Mutational analysis of a minibinder against a ficolin-1-like protein

The target is a ficolin-1-like protein from the melanogaster group.

Target sequence: SSSCLDYDYEKGLRRIKVPGAESFEVLCHSEIAGHGWTIVLRNLGNANFNRNWTEYKYGFGVWGSSFFRGLEVLHLMTRSQPHEVYVVANLKDETTLSNHFDEIVVGGEPEDYRLKSIGKPKSKELLFMKSQVNAKFTTYDRNNAGTKTNYAVMNNAGWWYSKKNQLSFTNSPNDVEEILMLIRPKT

Starting binder sequence: MIDYPEDLGAFDLEDPDDRRRLRRFHRALKRVLRRGGSPDERRARKYYNFIRLTVPAPIREELDR

Here is the predicted structure of the unmutated complex.
């Protein structure tokens, strides 16, 4: 199986294989945006996202709680076939902030896991990832943003910070119930 | 009437003019939310919540003053 699309509708850990890599586990999810989505980031407001480069590369956290799957897995999956991305924040005041883009491509480590594409938006309201295209990933121990300030230090989280965009979606103040980032192969 | 930016990532937080624009925008959002009943209220709440979610804490504290 090359993605969560090859499995049933039940959520759970599934093993996938993509070209050029050994198989790896991903968390499949079907309850927010339909069948075949992989959760690559879940932040329940209770975890430490202030992690170094190596941790962001390989992933960290706990499958049943907060986690980041890893930049290398995100790269391998989005390199293997076209993927769309869904980002959602469910807030404690019951509002939902969400964006759906029809493409996501993450470059490999030689280009610092650059966000090479974030496709066209499928929503017409507030957009919050549009200006991050071509940004390299930054962690507190590796500033690739082209800014004086290391915004991973300031935000206590790694992200695709740049001169155009010093905001992050992984900055999890007390107002958040959960933040999710999901990807799925384009159909 | 509030001029809603398409993408809040367009504010350069290292630029004092953009910081001032963000502060003015944040105040305008709070004004709409405080009044209530505006056609803009749902949109203003989304933008306000986005600012609180994504802006670094030191800068968010400045906005709250």
């Amino acid at each position: 199986s090359s993605s969560c699309l090859d499995y049933d509708y039940e959520k759970g850990l599934r093993r996938i294989k993509v070209p050029g890599a050994e198989s790896f586990e991903v968390l499949c999810h079907s309850e927010i945006a339909g069948h075949g989505w992989t959760i690559v980031l879940r932040n329940l407001g209770n975890a430490n996202f202030n992690r170094n480069w190596t941790e962001y590369k390989y992933g960290f956290g706990v499958w049943g709680s907060s986690f980041f799957r890893g930049l290398e897995v995100l790269h391998l999956m989005t390199r293997s076939q076209p993927h769309e991305v869904y980002v959602v924040a469910n807030l404690k005041d019951e509002t939902t902030l969400s964006n759906h883009f029809d493409e996501i491509v993450v470059g490999g480590e030689p280009e610092d896991y650059r966000l090479k594409s974030i496709g066209k938006p499928k929503s017409k309201e507030l957009l919050f990832m549009k200006s991050q295209v071509n940004a390299k990933f930054t962690t507190y121990d590796r500033n690739n943003a082209g800014t004086k300030t290391n915004y991973a230090v300031m935000n206590n989280a790694g992200w695709w910070y740049s001169k155009k965009n010093q905001l992050s979606f992984t900055n999890s103040p007390n107002d958040v119930e959960e933040i999710l980032m999901l990807i799925r192969p384009k159909t | 009437m509030i001029d809603y930016p398409e993408d809040l990532g367009a504010f350069d937080l290292e630029d004092p003019d953009d910081r001032r624009r963000l502060r003015r925008f944040h105040r305008a959002l709070k004004r709409v939310l405080r009044r209530g009943g505006s056609p803009d209220e749902r949109r203003a709440r989304k933008y306000y919540n986005f600012i609180r979610l994504t802006v670094p804490a030191p800068i968010r504290e400045e906005l709250d003053r």

Every structure and outcome below is a computational prediction, with no assay behind it.

In the first round, the binder receives isoleucine in place of Leu53, in its second helix. The predicted result is enhanced binding. Leucine rests against the target's Phe169 and Pro173, whereas isoleucine keeps Phe169 and trades the proline for Val176; the binder's Thr54 also gains contact with target Phe128. Since the two side chains are isomers, shape probably explains the gain. Ile53 enters the parent sequence, the best design so far, on which each variant is built and against which it is judged.

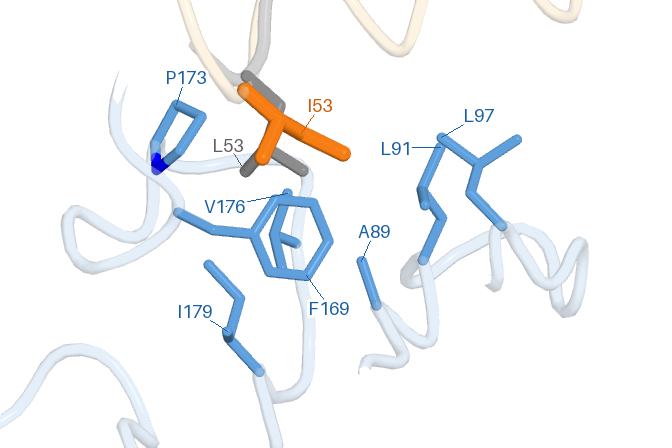
Isoleucine in place of Leu53 near target Phe169, Pro173 and Val176, with the old side chain gray, the new one orange and target residues blue. Only one of the repeated predictions is pictured each time, with dashes for its possible hydrogen bonds; the text goes by what most predictions agree on, which may be fewer bonds.

In the model, isoleucine in place of Leu13, in the binder's N-terminal loop, appears to compromise binding. Both residues touch the target's Gln166 and hydrogen-bond to it through their backbone. Elsewhere, binder Arg45 gains a salt bridge with target Asp93, but binder Asp7 loses its bond to the target's Ser131 backbone and binder Glu14 leaves target Thr147. Branching close to the backbone may unsettle this loop. Leu13 stays.

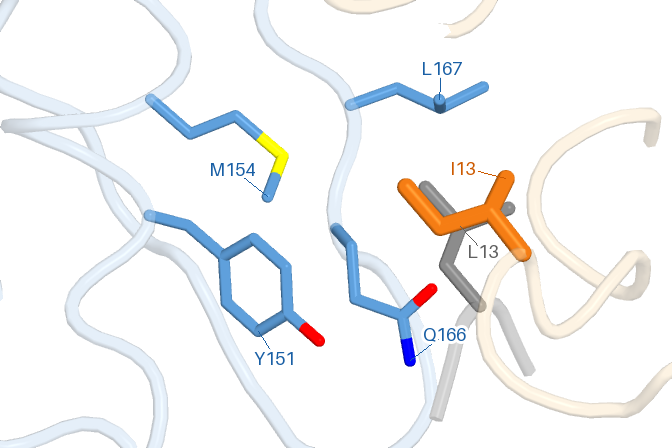
Isoleucine in place of Leu13, with target Tyr151, Gln166 and Leu167.

With threonine in place of the binder's Ile53, the predicted affinity is lower. Threonine still touches the target's Val176 but loses Phe169. It branches as isoleucine does, yet is shorter and carries a hydroxyl, which presumably suits this nonpolar patch less well. The parent sequence is unchanged.

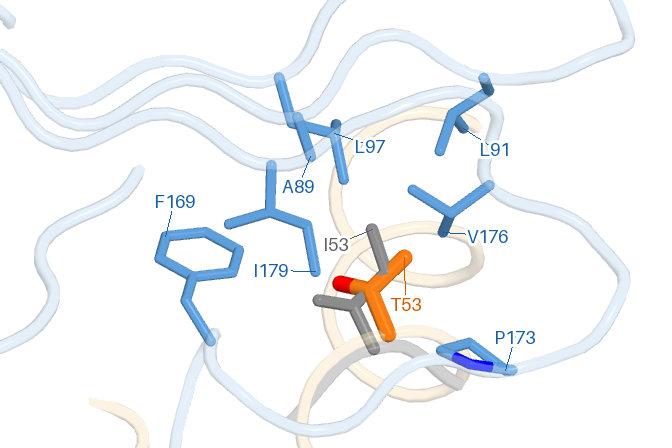
Threonine in place of Ile53, with target Phe169, Val176 and Ile179.

The next round puts methionine in place of Phe50 and glutamine in place of Arg52, both in the second helix. The binder's modelled grip tightens. Phenylalanine lies against the target's Leu97, Leu126 and Phe169, while the more flexible methionine lies along Glu125 and Leu126. Glutamine gives up arginine's salt bridge with target Asp175 and only grazes Asn171 and Pro173. The binder's Asp7 also moves its hydrogen bond from the target backbone at Ser131 to that at Phe128. Neither mutation can be credited separately, and both join the parent sequence.

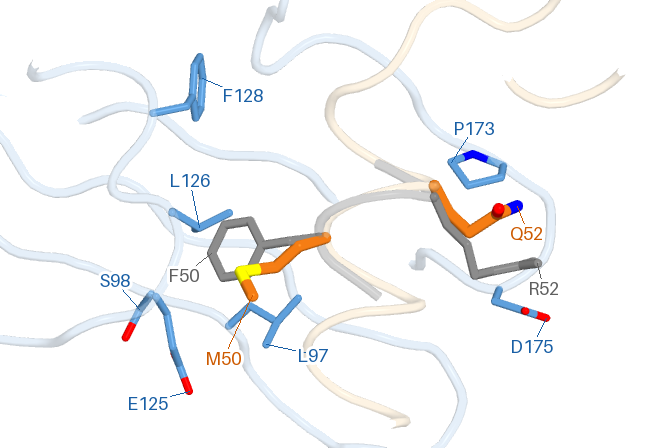
Methionine in place of Phe50 and glutamine in place of Arg52, with target Leu97, Glu125, Leu126 and Asp175.

The binder is then changed by isoleucine in place of Glu14 and aspartate in place of Met50. A severe impairment of binding is predicted. The variant cannot be placed reliably on the target, so its contacts are unknown. In the parent sequence, Glu14 touches the target's Thr147 and Tyr151 and hydrogen-bonds to the tyrosine, which an isoleucine side chain cannot do. Aspartate would bring a negative charge beside target Glu125 and Leu126. Either could be damaging, and neither is kept.

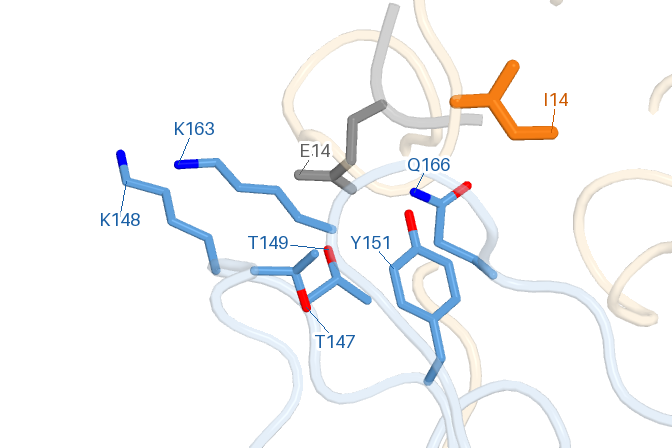
Isoleucine in place of Glu14, overlaid on the parent sequence's pose, with target Thr147, Tyr151 and Gln166.

Restoring leucine in place of Ile53 appears to weaken binding in the model. Leucine adds the target's Leu91 and Pro173 to the existing contacts with Phe169 and Val176. However, it lacks the backbone hydrogen bonds that Ile53 now makes with target Asn171, and the binder's Val55 loses its own bond to that residue. Isoleucine, which is retained, may seat the end of the helix better for these bonds.

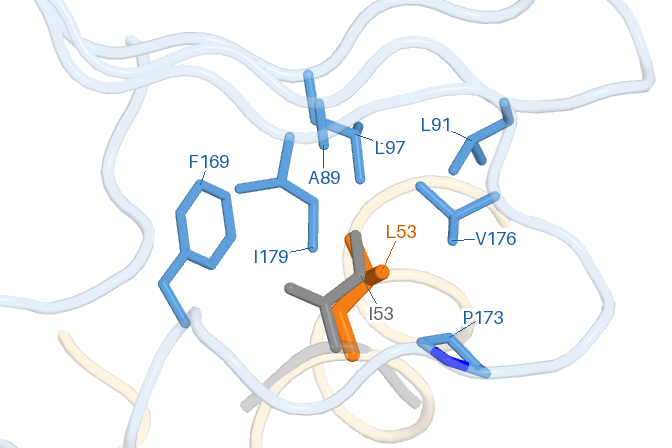
Leucine in place of Ile53, with target Leu91, Phe169, Pro173 and Val176.

With serine in place of Asp7 and alanine in place of Ile53, the binder's computed affinity is much lower. Aspartate touches the target's Leu127 and bonds to the backbone of Phe128; serine bonds only to the backbone of Leu127. Alanine scarcely reaches target Phe169 and Val176, and the bonds from this position to Asn171 disappear. New hydrogen bonds from the binder's Glu14 and Asn49 do not compensate. An underfilled hydrophobic patch is a plausible cause, although serine may contribute. Both mutations are discarded.

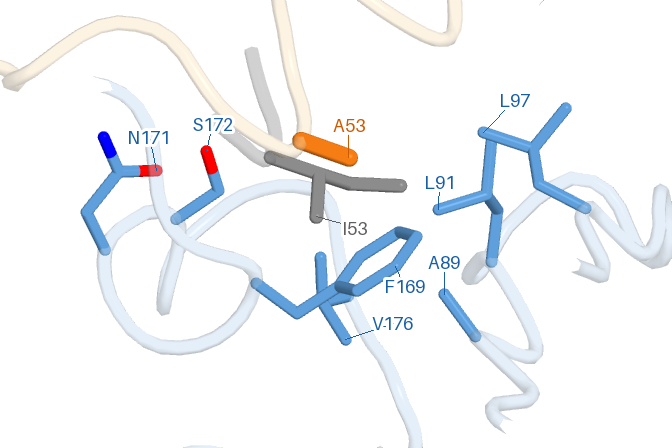
Alanine in place of Ile53, with target Phe169, Asn171 and Val176.

Tryptophan in place of Glu14, in the N-terminal loop, greatly loosens the binder's predicted hold. The indole contacts the target's Thr149 and Met154 and hydrogen-bonds to the threonine, but the contacts with Thr147 and Tyr151 are gone. Bulk seems a poor substitute for a carboxylate able to accept a hydrogen bond from the tyrosine. Glu14 remains.

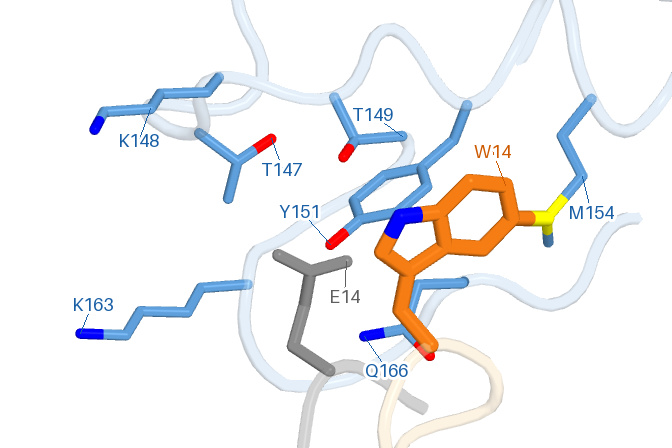
Tryptophan in place of Glu14, with target Thr147, Thr149, Tyr151 and Met154.

Another round places tyrosine in place of Val55, in the loop following the binder's second helix. The expected consequence is impaired binding. Like valine, tyrosine touches the target's Leu167 and bonds through its backbone to Asn171, so the ring gains no new partner. Meanwhile the binder's Asp7, Glu14 and Ile59 lose interactions with target Phe128, Thr147 and Met154, respectively. Accommodating the ring may shift the binder as a whole, and valine is kept.

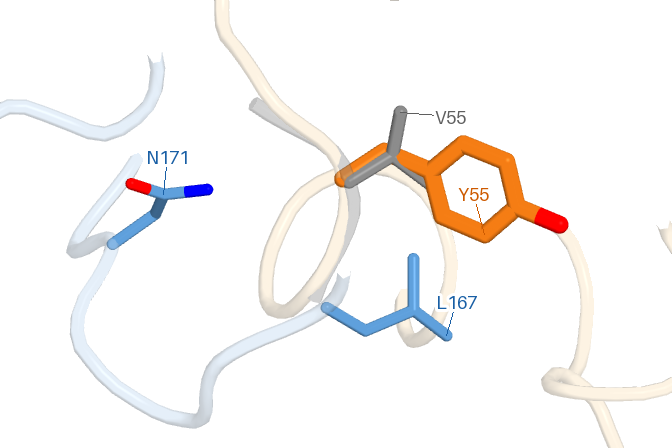
Tyrosine in place of Val55, with target Leu167 and Asn171.

According to the calculation, leucine in place of the binder's Asp7 compromises binding. Leucine preserves the contact with the target's Leu127, but its side chain cannot hydrogen-bond to the Phe128 backbone. Although binder Leu13 gains contact with target Leu167, a polar residue seems better suited to this stretch of target main chain. Asp7 stays.

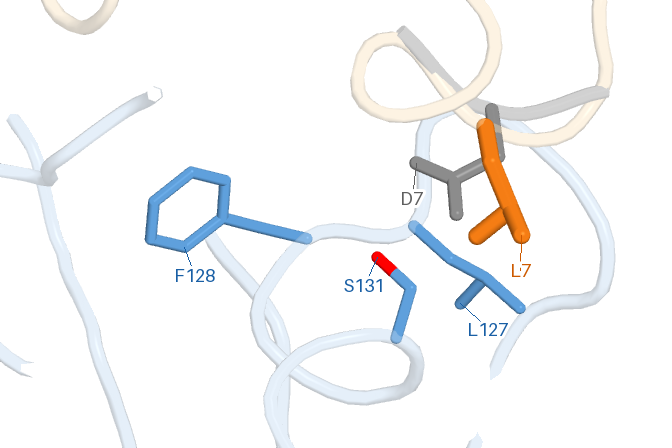
Leucine in place of Asp7, with target Leu127, Phe128 and Ser131.

With leucines in place of both Met50 and Ile53, the binder's predicted affinity is far lower. Leu50 contacts the target's Leu97, Leu126 and Phe128, leaving Glu125. Leu53 contacts target Ala89, Phe169, Pro173 and Ile179, but loses Val176 and part of the hydrogen bonding to Asn171. Leu53 alone is less damaging, which suggests that Leu50 adds to the penalty, though such extensive nonpolar contacts do not show why. Neither mutation is adopted.

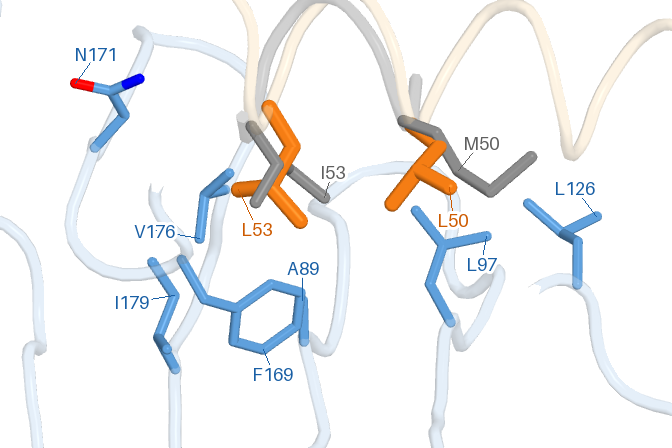
Leucines in place of Met50 and Ile53, with target Leu97, Leu126, Phe169 and Asn171.

The N-terminal loop is next altered by tryptophan in place of Leu13 and leucine in place of Glu14. The binder's modelled grip is drastically loosened, and no trustworthy arrangement of the complex emerges. Tryptophan may crowd the site beside the target's Gln166, and leucine cannot reproduce glutamate's hydrogen bond to target Tyr151, but the two effects cannot be separated. The parent sequence stands.

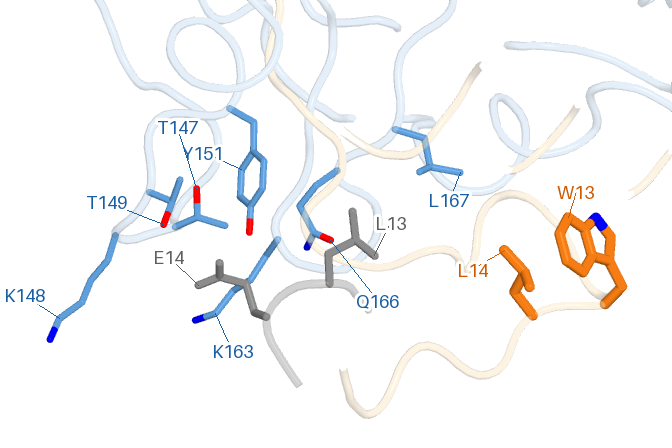
Tryptophan in place of Leu13 and leucine in place of Glu14, overlaid on the parent sequence's pose, with target Thr147, Tyr151 and Gln166.

The binder is changed by valine in place of Leu13, and a large impairment of predicted binding follows. Valine keeps both the contact and the backbone bond with the target's Gln166, while binder Glu14 again leaves target Thr147. This modest difference hardly accounts for so large a loss. Valine and isoleucine both branch at the beta carbon, however, and the loop may tolerate that shape poorly. Leucine is retained.

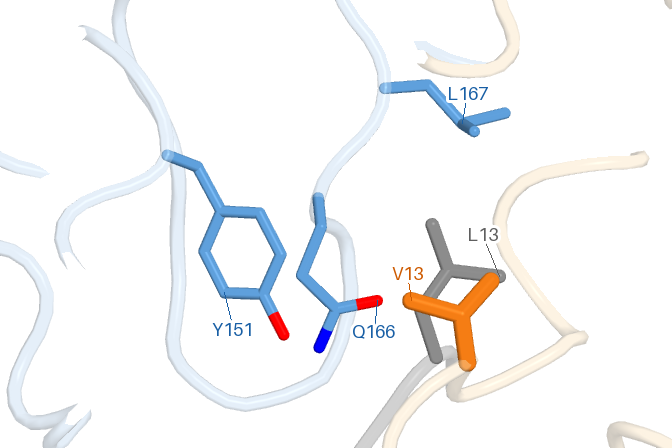
Valine in place of Leu13, with target Tyr151, Gln166 and Leu167.

In the model, glutamine in place of Gly9, in the same binder loop, appears to compromise binding severely. Glycine only brushes the target, whereas glutamine lies against its Met129, Ser131 and Asn165 and hydrogen-bonds to Lys130, Ser131 and Asn165. The binder's Asp7 loses its bond to target Phe128. The richer contacts do not explain the outcome; the loop may need glycine's small size or backbone freedom. Gly9 stays.

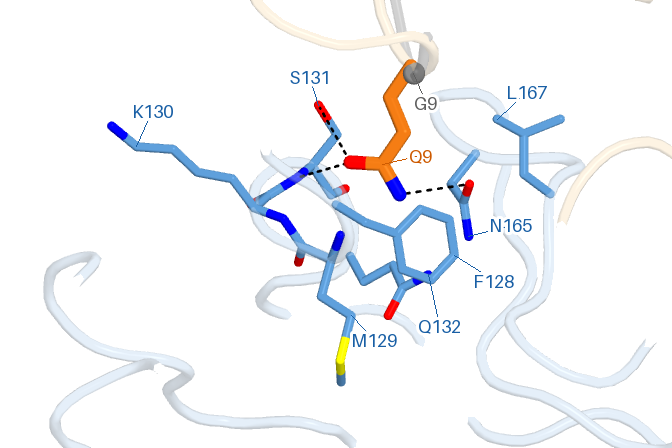
Glutamine in place of Gly9, with target Met129, Lys130, Ser131 and Asn165.

With isoleucine in place of the binder's Glu14, this time alone, the computed affinity is much lower. Isoleucine still touches the target's Tyr151, but loses the hydrogen bond to it and the contact with Thr147. Binder Asp7 and Ile59 also lose interactions. This mutation could therefore account for much of the earlier loss seen with Asp50, and, as with tryptophan, the missing bond to the tyrosine is a likely cause. It is not carried forward.

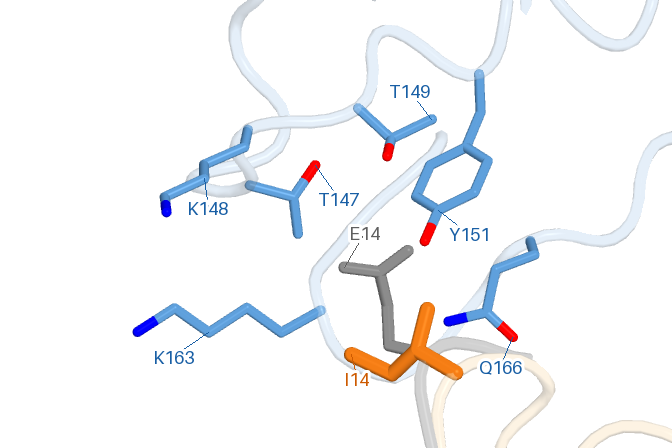
Isoleucine in place of Glu14, with target Thr147, Thr149 and Tyr151.

Glutamate in place of Met50, in the second helix, loosens the binder's predicted grip. It lies along the target's Glu125 and Leu126, as methionine does, and adds a hydrogen bond to the Leu126 backbone. Nearby, binder Ile53 moves from target Val176 to Ala89. A negative charge beside an acidic residue and a leucine probably costs more than the new bond returns, and methionine remains.

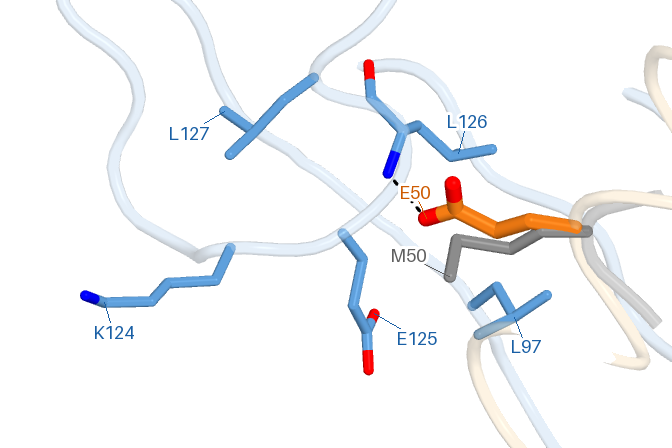
Glutamate in place of Met50, with target Leu97, Glu125 and Leu126.

The binder is changed by glutamate in place of Gly9, with impaired binding as the computed result. Where glycine makes little contact, glutamate hydrogen-bonds to the target backbone from Met129 to Ser131, and to the Ser131 and Asn165 side chains. Binder Asp7 and Glu14 lose interactions with target Phe128 and Thr147, respectively. As with glutamine, filling this space may disturb the surrounding loop. The parent sequence keeps glycine.

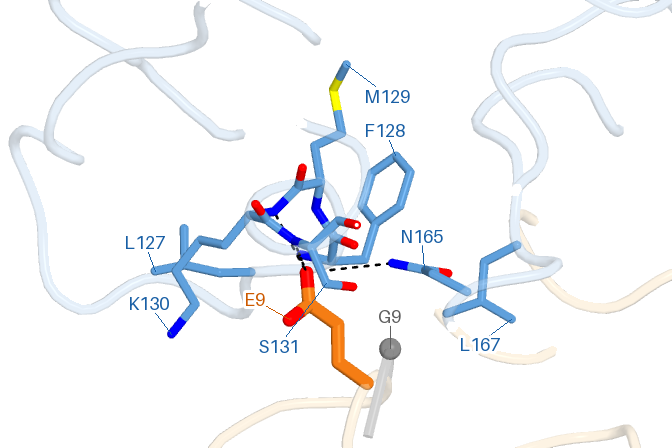
Glutamate in place of Gly9, with target Met129, Lys130, Ser131 and Asn165.

Glycine in place of Asp12, also in the N-terminal loop, appears to boost binding in the model. Aspartate's hydrogen bond to the target's Gln166 is lost, and glycine merely skims Lys164 and Gln166. Other binder residues gain: Glu6 meets target Lys124, Leu13 meets target Leu167, and Glu14 bonds to the target's Lys148 backbone. Added flexibility may let the loop settle more closely. Binder Asp7 loses its bond to target Phe128 here too, so that bond is apparently dispensable. Gly12 enters the parent sequence.

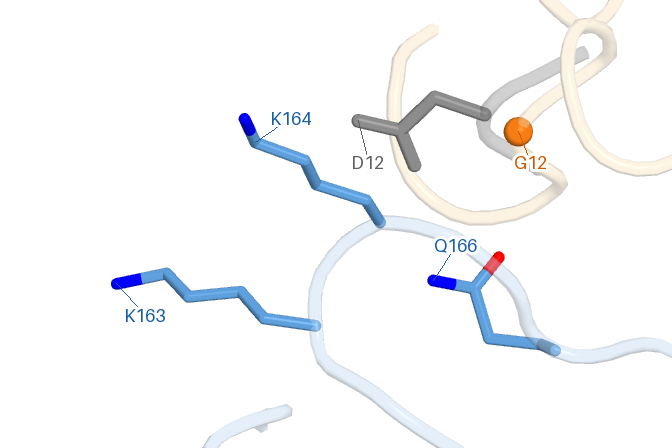
Glycine in place of Asp12, with target Lys163, Lys164 and Gln166.

The best design overall thus carries Gly12, Met50, Gln52 and Ile53. It is predicted to bind far better than the starting binder, and its interface is modelled with confidence.

Final binder sequence: MIDYPEDLGAFGLEDPDDRRRLRRFHRALKRVLRRGGSPDERRARKYYNMIQITVPAPIREELDR

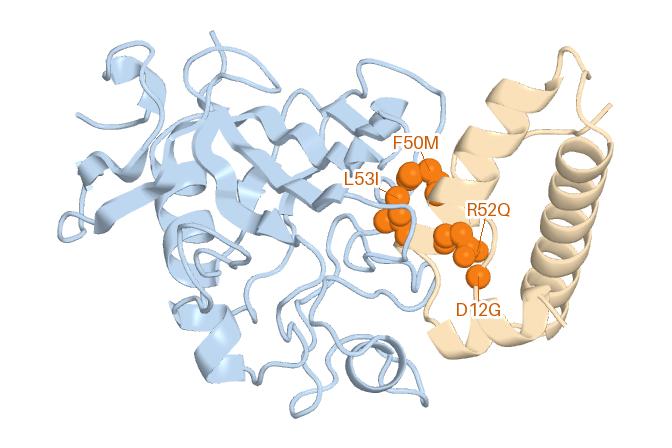
The final complex, with the target pale blue, the binder pale orange and the side chains that differ from the start as orange spheres.

The predictions favor a binder that engages this largely loop-built site with both a helix and a pliable loop. On the helix, position 53 is best served by isoleucine, which covers the target's Phe169, Val176 and Ile179 while its backbone bonds to Asn171. Position 50 suits methionine, flexible and uncharged, against target Leu126 and Phe169, although its advantage over phenylalanine is seen only together with Gln52. Position 55 favors valine over a large ring. Binder Lys46, Tyr47, Thr54, Pro56, Pro58 and Ile59 supply further, untested contacts, the last three on target Met154.

In the N-terminal loop, the predictions favor glutamate at position 14, bonded to the target's Tyr151, and leucine at 13, against target Tyr151, Gln166 and Leu167. Aspartate is preferred at 7, beside target Leu127 and Phe128, and glycine at both 9 and 12. They disfavor hydrophobic replacements at 7 and 14, beta-branched residues at 13, long polar side chains at 9, a negative charge at 50, and leucine or smaller residues at 53. Added contacts alone are a poor guide to predicted binding at this site, where how the backbone settles seems to matter as much.